An antibody Fv against a Kp4 domain protein

The surface covered by this antibody combined helical regions bearing charged side chains and an isoleucine, a short stretch of strand, and loops rich in alanine, glycine and cysteine. It belonged to a killer toxin Kp4 domain-containing protein from leotiomyceta. Nothing here was measured; both the structures and the effects on binding were computed.

The target sequence: MKPTTILTALALGLTTPLALAKNCNGSLHYCGRGLLNKGNYYDQIVTALSEKGQTVDDIHIHESLFYCKSNGDITFQSYCAAGCEGGGAGNSDYCG

The starting heavy and light chains: VH: EVTLKESGPALVKPTQTLTLTCTFSGFSLSTSGEGLGWIRQPPGKALEWLANIVNSDRKSYNPSLKNRLTISKDTSKNQVVLTMTNMDPVDTATYYCARLALDGKAVWGQGTMVTVSS VL: DIQMTQSPSSLSASVGDRVTITCLASEDIDFRLAWYQQKPGKAPKLLIYAASYLASGVPSRFSGSGSGTDYTLTISSLQPEDFATYYCQQLTVNSVTFGGGTKVEIK

A model of the two together, with the target as the first chain:
């Protein structure tokens, strides 16, 4: 059985784009640089690097490839020594 | 320790195809994120990038030379191969294999001189 | 295609001089820039990576700075062993581009 929560929201007349700045698209791969531009991923990136025994510095933060899970959390996939490249809209990023 | 060594002919005649092999050690192209490239330098002139190949077999080429270049790898032999078709005397240069990287771990081979003349 | 304009093409300086070399990229390269030193008959040697990080074993008189399209290599006090040609190199997307080089001669 699905737990159904019905929330009646009283509109206060404010809509903000904050939700657009938070989550990567599930099943795609992202460069750390791209995740930092997309949302508040810095602490998750540092944690993911640390958990995999990676160097935690600006280069590894920006130039590593991460997998985006369906919940918007990330896991470390690889470090891209020759740089991490954007894949374009709707496509996974990749190592250069 | 990473090492790279270029091998191939020292002399090529005009119109022939040049084949260069880079043999490397101290890392594997089976590792995600690793790659090798080729750079040349005509005598007294600037460095010119030719091509890169990465672990995933993705290839990139200098746009001005792309229709003369093919890069490939053999990870079981620790080798990367460059071919360049239709050689001309202006292609006379030292050819380098390199692990080009954004971090402090870039490595170059010693280079091999290729002379193109009749 | 990203063009790298390096200047000057050559310079003469005395031991102890401060030397600056510049590279201008035709578009933003976001710190993806290296500086190399090359001596005659040798492969290039990495000096600076990611615009400002000193490579292992490189003397602290070398430094890199800049952002966006504008990058600078500085030698704070030129030494006799710094007589060489210097290249900037960008590594972005699907391209690698070298600057035209700067030959540094010791007066």
């Amino acid at each position: 059985m699905k737990p159904t929560t019905i929330l009646t929201a009283l509109a206060l007349g404010l809509t903000t784009p904050l939700a657009l700045a938070k989550n990567c698209n599930g099943s795609l791969h992202y460069c750390g640089r791209g995740l930092l531009n997309k949302g508040n991923y810095y602490d998750q990136i540092v944690t993911a690097l640390s958990e995999k025994g990676q160097t935690v510095d600006d280069i590894h933060i920006h130039e590593s490839l991460f997998y985006c899970k369906s919940n918007g959390d990330i896991t470390f996939q690889s470090y891209c020594a020759a740089g991490c490249e954007g894949g374009g809209a709707g496509n996974s990023d990749y190592c250069g | 320790e990473v090492t790279l060594k270029e091998s191939g002919p020292a002399l090529v005649k005009p119109t022939q195809t040049l084949t260069l092999t880079c043999t490397f050690s101290g890392f594997s192209l089976s590792t995600s994120g690793e790659g090798l490239g080729w750079i040349r330098q005509p005598p007294g002139k600037a460095l010119e990038w030719l091509a890169n190949i990465v672990n995933s077999d993705r290839k990139s080429y200098n746009p001005s030379l792309k229709n003369r270049l093919t890069i490939s790898k053999d990870t079981s032999k620790n080798q990367v191969v460059l071919t360049m078709t239709n050689m001309d005397p202006v292609d006379t240069a030292t050819y380098y294999c390199a692990r080009l990287a954004l971090d402090g771990k870039a490595v170059w081979g010693q280079g091999t001189m290729v002379t193109v003349s009749s | 295609d990203i063009q790298m304009t390096q200047s000057p093409s050559s310079l003469s300086a005395s031991v102890g001089d401060r030397v600056t070399i510049t590279c201008l990229a035709s578009e933003d390269i976001d710190f993806r820039l290296a500086w190399y030193q090359q001596k005659p008959g040798k492969a290039p040697k990495l000096l600076i990576y990611a615009a400002s990080y000193l490579a292992s074993g490189v003397p602290s008189r070398f430094s890199g700075s800049g952002s966006g399209t504008d990058y600078t290599l500085t030698i704070s006090s030129l030494q006799p062993e710094d007589f060489a040609t210097y290249y900037c190199q960008q590594l972005t997307v699907n391209s690698v581009t070298f600057g035209g080089g700067t030959k540094v001669e010791i007066k």

Numbering ran sequentially along each chain. Each trial was made on the working design, the best so far.

Trial 1 combined heavy A to G at position 101 with light V to P at position 93. The alanine had rested against target A81, the valine against target E85. With this variant, binding was expected to decrease. No reliable complex emerged, and neither replacement could be blamed alone.

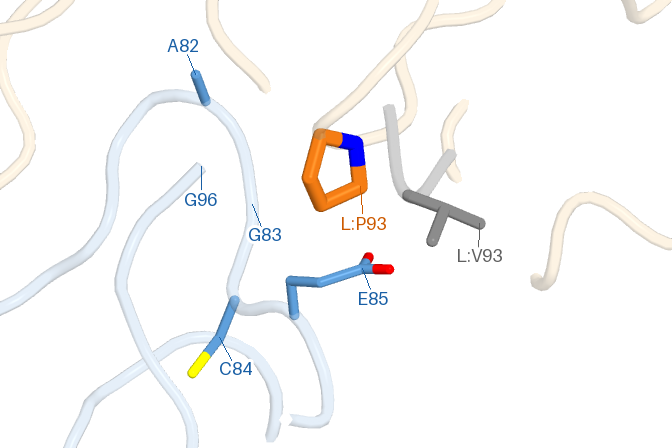
Light V to P at position 93 near target G83 and E85, with the old side chain gray, the new one orange and target residues blue. These views use one predicted model apiece and draw its polar contacts as dashes; the discussion ignores those that don't recur across predictions.

Trial 2 made heavy D to Y at position 103 and light L to Q at position 91. The aspartate had touched target I59 and hydrogen-bonded to target Y79, while the leucine met target A82. The predicted effect was reduced engagement. The binder could not be placed with confidence, perhaps because of added bulk at one site or added polarity at the other.

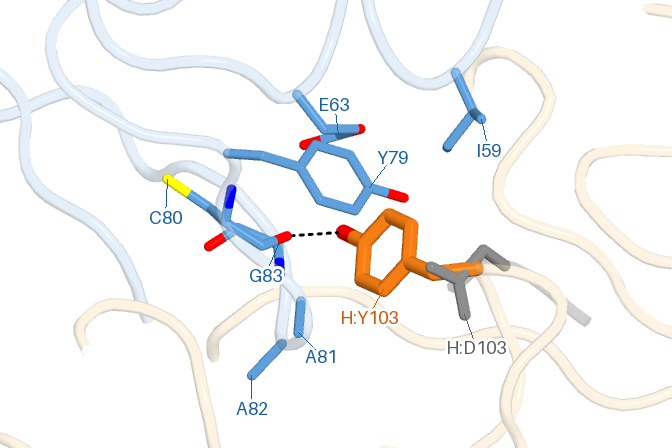
Heavy D to Y at position 103, with target I59, E63 and Y79.

Trial 3 paired heavy D to T at position 103 with light V to P at position 93, revisiting the contacts with target I59, Y79 and E85. These changes lowered predicted affinity. The pose was uncertain. Proline may have distorted its loop, but it was never tested alone.

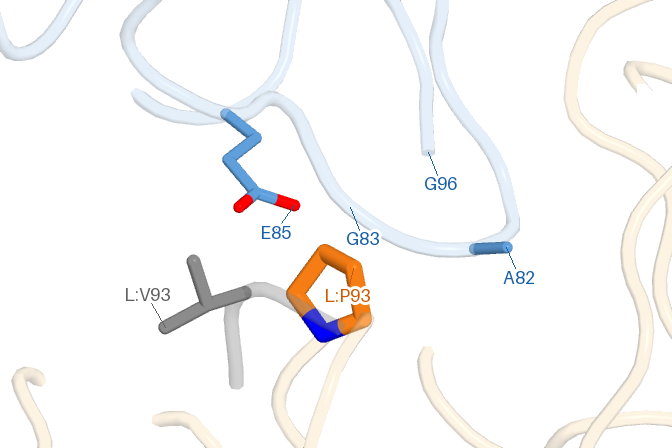
Light V to P at position 93, with target A82, G83, E85 and G96.

Trial 4 made heavy R to G at position 58, where the arginine lay against target Y94. Binding was expected to fall below that of the working design. No dependable pose followed, suggesting that the long side chain helped seat the binder, or that glycine loosened the loop.

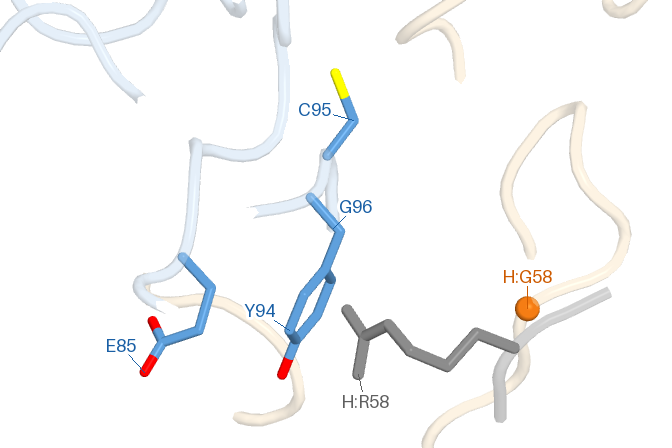
Heavy R to G at position 58, with target Y94, C95 and G96.

Trial 5 made light N to R at position 94, in CDR-L3, where the asparagine grazed target E85 and Y94. Predicted engagement improved, and the replacement was carried forward. The arginine only brushed target E85, while heavy L102 lost its packing with target G83 and light L91 with target A82. Attraction to the glutamate was plausible, though these contacts did not explain the gain.

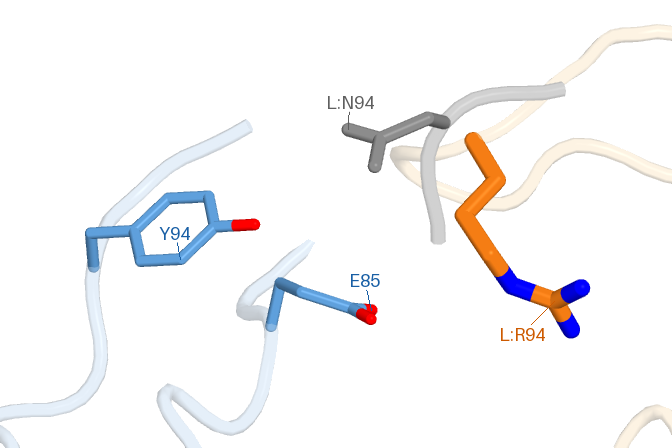
Light N to R at position 94, with target E85 and Y94.

Trial 6 made light R to K at position 32, in CDR-L1. Although close to the like-charged target R33, the arginine formed a salt bridge with target E63 and a hydrogen bond to the backbone of target C84. The change sharply decreased predicted affinity and left no trustworthy pose. Charge alone was apparently insufficient; arginine's reach and its broad hydrogen-bonding tip may have mattered.

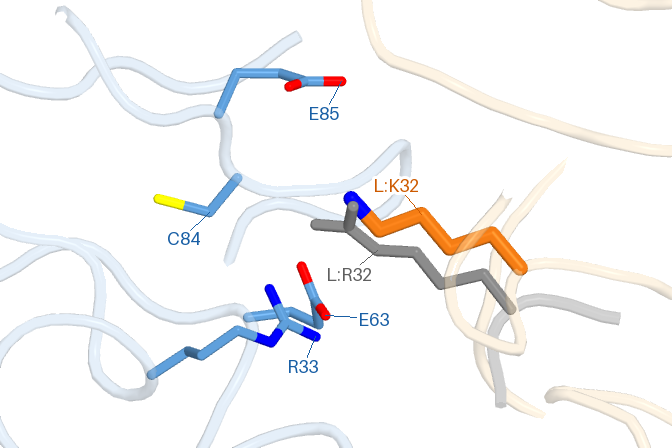
Light R to K at position 32, with target R33, E63 and C84.

Trial 7 made light Y to A at position 53, in CDR-L2, where the tyrosine hydrogen-bonded to target D58. With alanine there, binding was expected to weaken. The new residue kept no stable contact, and both heavy D103 and light Y49 stopped packing against target I59. The tyrosine probably helped steady the binder over this helical patch.

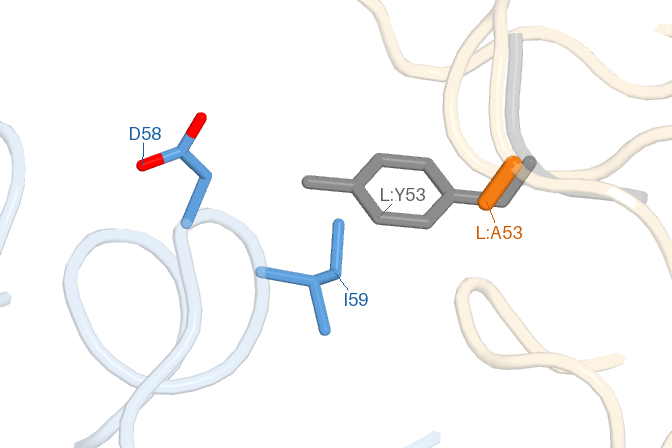
Light Y to A at position 53, with target D58 and I59.

Trial 8 altered CDR-H2 with heavy V to I at position 54 and heavy R to Y at position 58. The valine had touched target G96; the arginine met target Y94 and by now hydrogen-bonded to the backbone of target C95. Modelled engagement was greatly reduced, with no reliable pose. Losing the arginine was a plausible contributor, given trial 4, but the isoleucine's share was unknown.

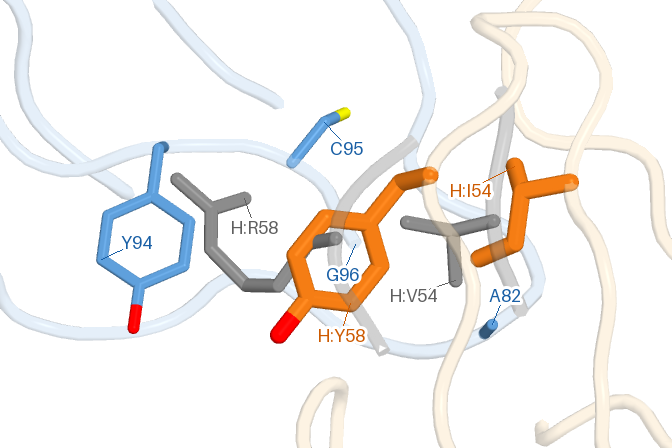
Heavy V to I at position 54 and R to Y at position 58, with target Y94, C95 and G96.

Trial 9 made heavy S to Y at position 60, a CDR-H2 site without a lasting target contact. The change increased predicted affinity and entered the working design. The tyrosine just reached target Y94 and G96, while light V93 lost its packing with target G83. The ring may have filled space at the rim, but such light contacts offered little explanation.

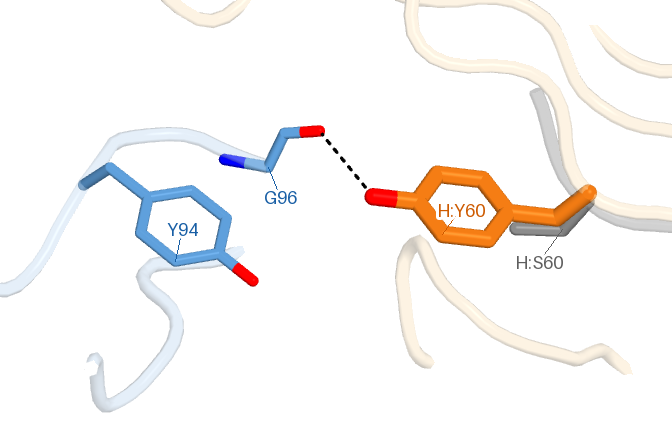
Heavy S to Y at position 60 near target Y94 and G96, with the old binder laid onto the new pose.

Trial 10 made heavy G to A at position 33, in CDR-H1, where the glycine formed backbone-to-backbone hydrogen bonds with target A81 and A82. Binding was expected to drop steeply. No convincing complex emerged. The backbones probably approached too closely to admit even a methyl group, or required a conformation that favored glycine.

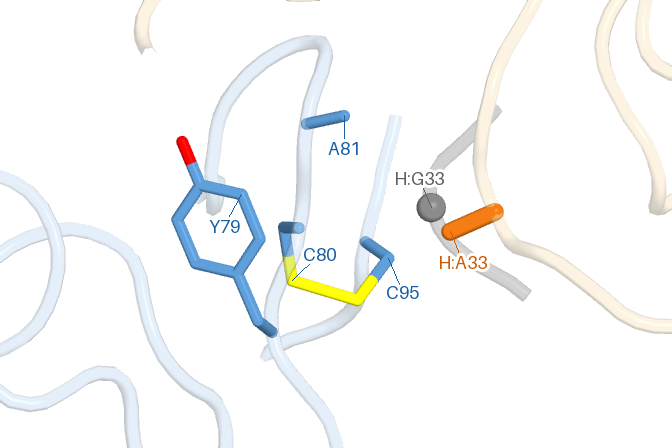
Heavy G to A at position 33, with target Y79, C80, A81 and C95.

Trial 11 combined heavy G to Y at position 33 with light Y to I at position 53, replacing the partners of the target's A81 and A82 backbone and of its D58. The computed effect was far weaker engagement. The pose was unresolved. Losing glycine could have sufficed, although the isoleucine's effect was not separated.

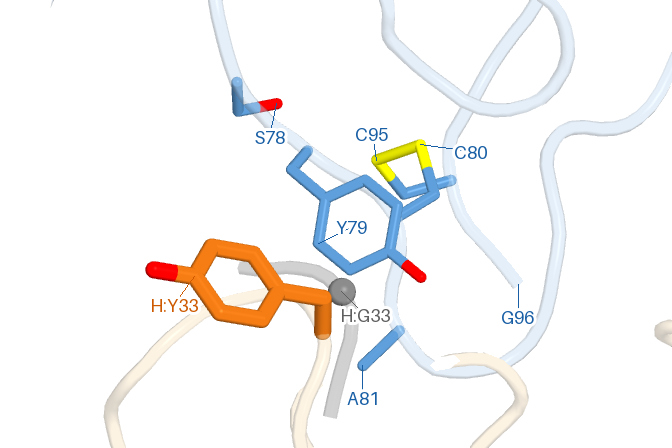
Heavy G to Y at position 33, with target S78 through A81, C95 and G96.

Trial 12 made light Y to N at position 53, again at the hydrogen bond to target D58. This lowered predicted affinity. Asparagine made no consistent contact, and light R32 lost its bond to the backbone of target C84. Although polar, asparagine was probably too short, as alanine had been.

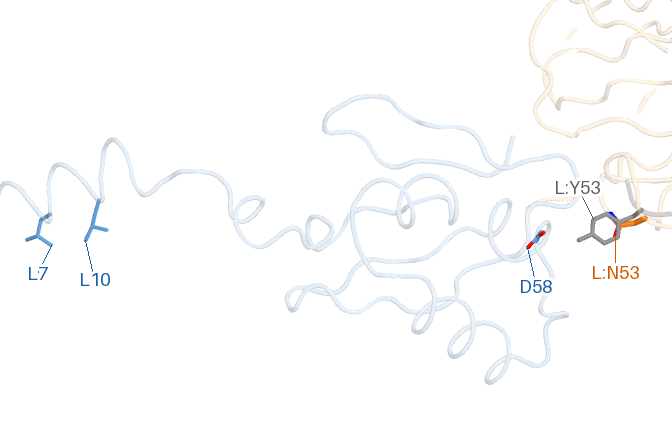
Light Y to N at position 53, with target L7, L10 and D58.

Trial 13 joined heavy G to Y at position 33 with light R to W at position 94. In the working design, the glycine paired with the target backbone, and the arginine now formed a salt bridge with target E85. Binding was expected to decrease greatly. No credible pose remained, consistent with the other glycine replacements, so little could be concluded about tryptophan.

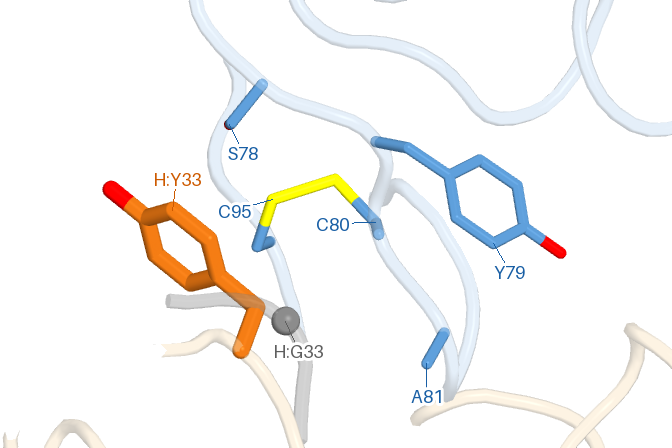
Heavy G to Y at position 33, with target S78 through A81 and C95.

Trial 14 made heavy S to T at position 32 and heavy V to Y at position 54. The serine had skimmed target S78, Y79 and C95, and the valine lay against target G96. Predicted engagement improved greatly, and both replacements were kept. Threonine packed against target C95, while tyrosine spanned target A82 and G96. Heavy R58 regained its bond to the target C95 backbone, light V93 met target G83 again, and light R32 packed against target R33. In exchange, heavy L100 and L102 lost packing with target A82, and light R32 lost its salt bridge to target E63. The larger side chains may have fitted better against the small loop residues, but neither earned the credit alone.

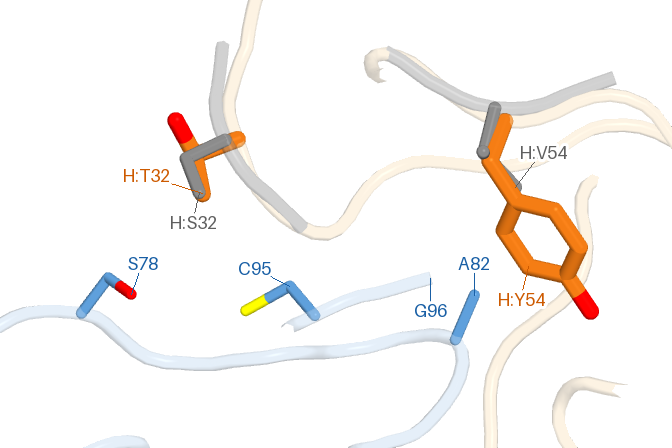
Heavy S to T at position 32 and V to Y at position 54, with target S78, A82, C95 and G96.

Trial 15 made heavy A to M at position 101 and light V to K at position 93. The alanine lightly touched target A81 and A82, and the valine nestled against target G83, C84, E85 and G96. Together the changes cut predicted affinity sharply. The binder had no dependable placement, and crowding by either long side chain was a possible cause.

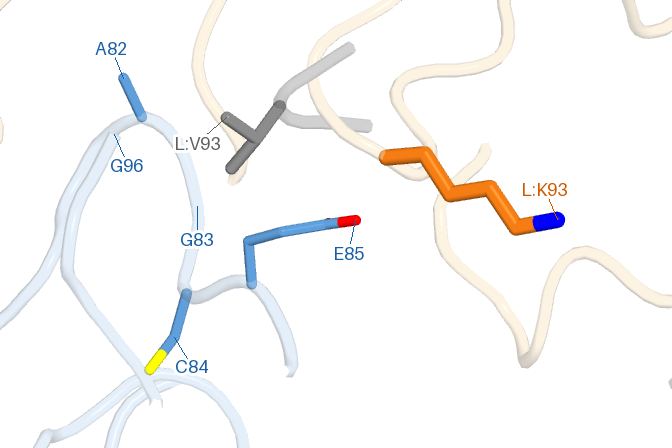
Light V to K at position 93, laid onto the earlier design's pose, with target G83, C84, E85 and G96.

Trial 16 made light Y to F at position 49, a framework site resting on target I59. Binding was expected to stay about level, and the working design kept its tyrosine. Phenylalanine preserved the contact, suggesting that the hydroxyl contributed little.

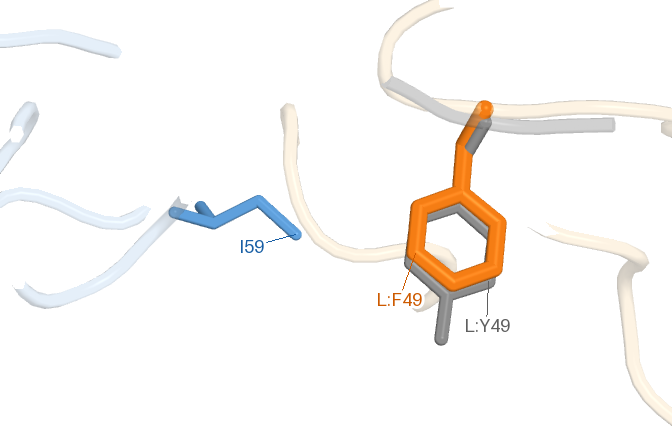
Light Y to F at position 49, with target I59.

The best design overall came from trial 14, carrying heavy T32, Y54 and Y60 and light R94, and was predicted to bind far better than the start.

Its sequence: VH: EVTLKESGPALVKPTQTLTLTCTFSGFSLSTTGEGLGWIRQPPGKALEWLANIYNSDRKYYNPSLKNRLTISKDTSKNQVVLTMTNMDPVDTATYYCARLALDGKAVWGQGTMVTVSS VL: DIQMTQSPSSLSASVGDRVTITCLASEDIDFRLAWYQQKPGKAPKLLIYAASYLASGVPSRFSGSGSGTDYTLTISSLQPEDFATYYCQQLTVRSVTFGGGTKVEIK

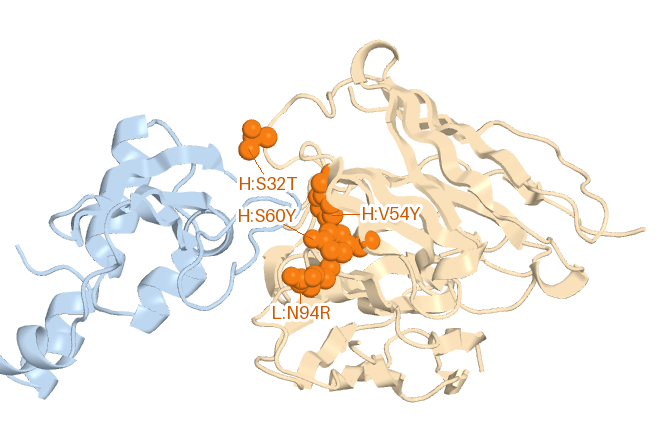
The whole final complex, with the target pale blue, the binder pale orange and side chains that differ from the start as orange spheres.

For this target, the predictions favored close backbone pairing, from heavy G33 to target A81 and A82 and from heavy L102 to target A81. Around that core, they favored heavy T32 and Y54 together against the target's loops, heavy R58 along target Y94 and C95, and a tyrosine at heavy position 60. On the light chain, they favored arginine at position 94 facing target E85, arginine over lysine at position 32, tyrosine at position 53 reaching target D58, and either tested aromatic ring at position 49 over target I59.

The predictions argued against adding a side chain at heavy position 33 or shortening heavy R58 or light Y53. Less certainly, because these were changed only in pairs, they favored keeping heavy A101 and light V93 compact and nonpolar, and leaving heavy D103 to hydrogen-bond with target Y79.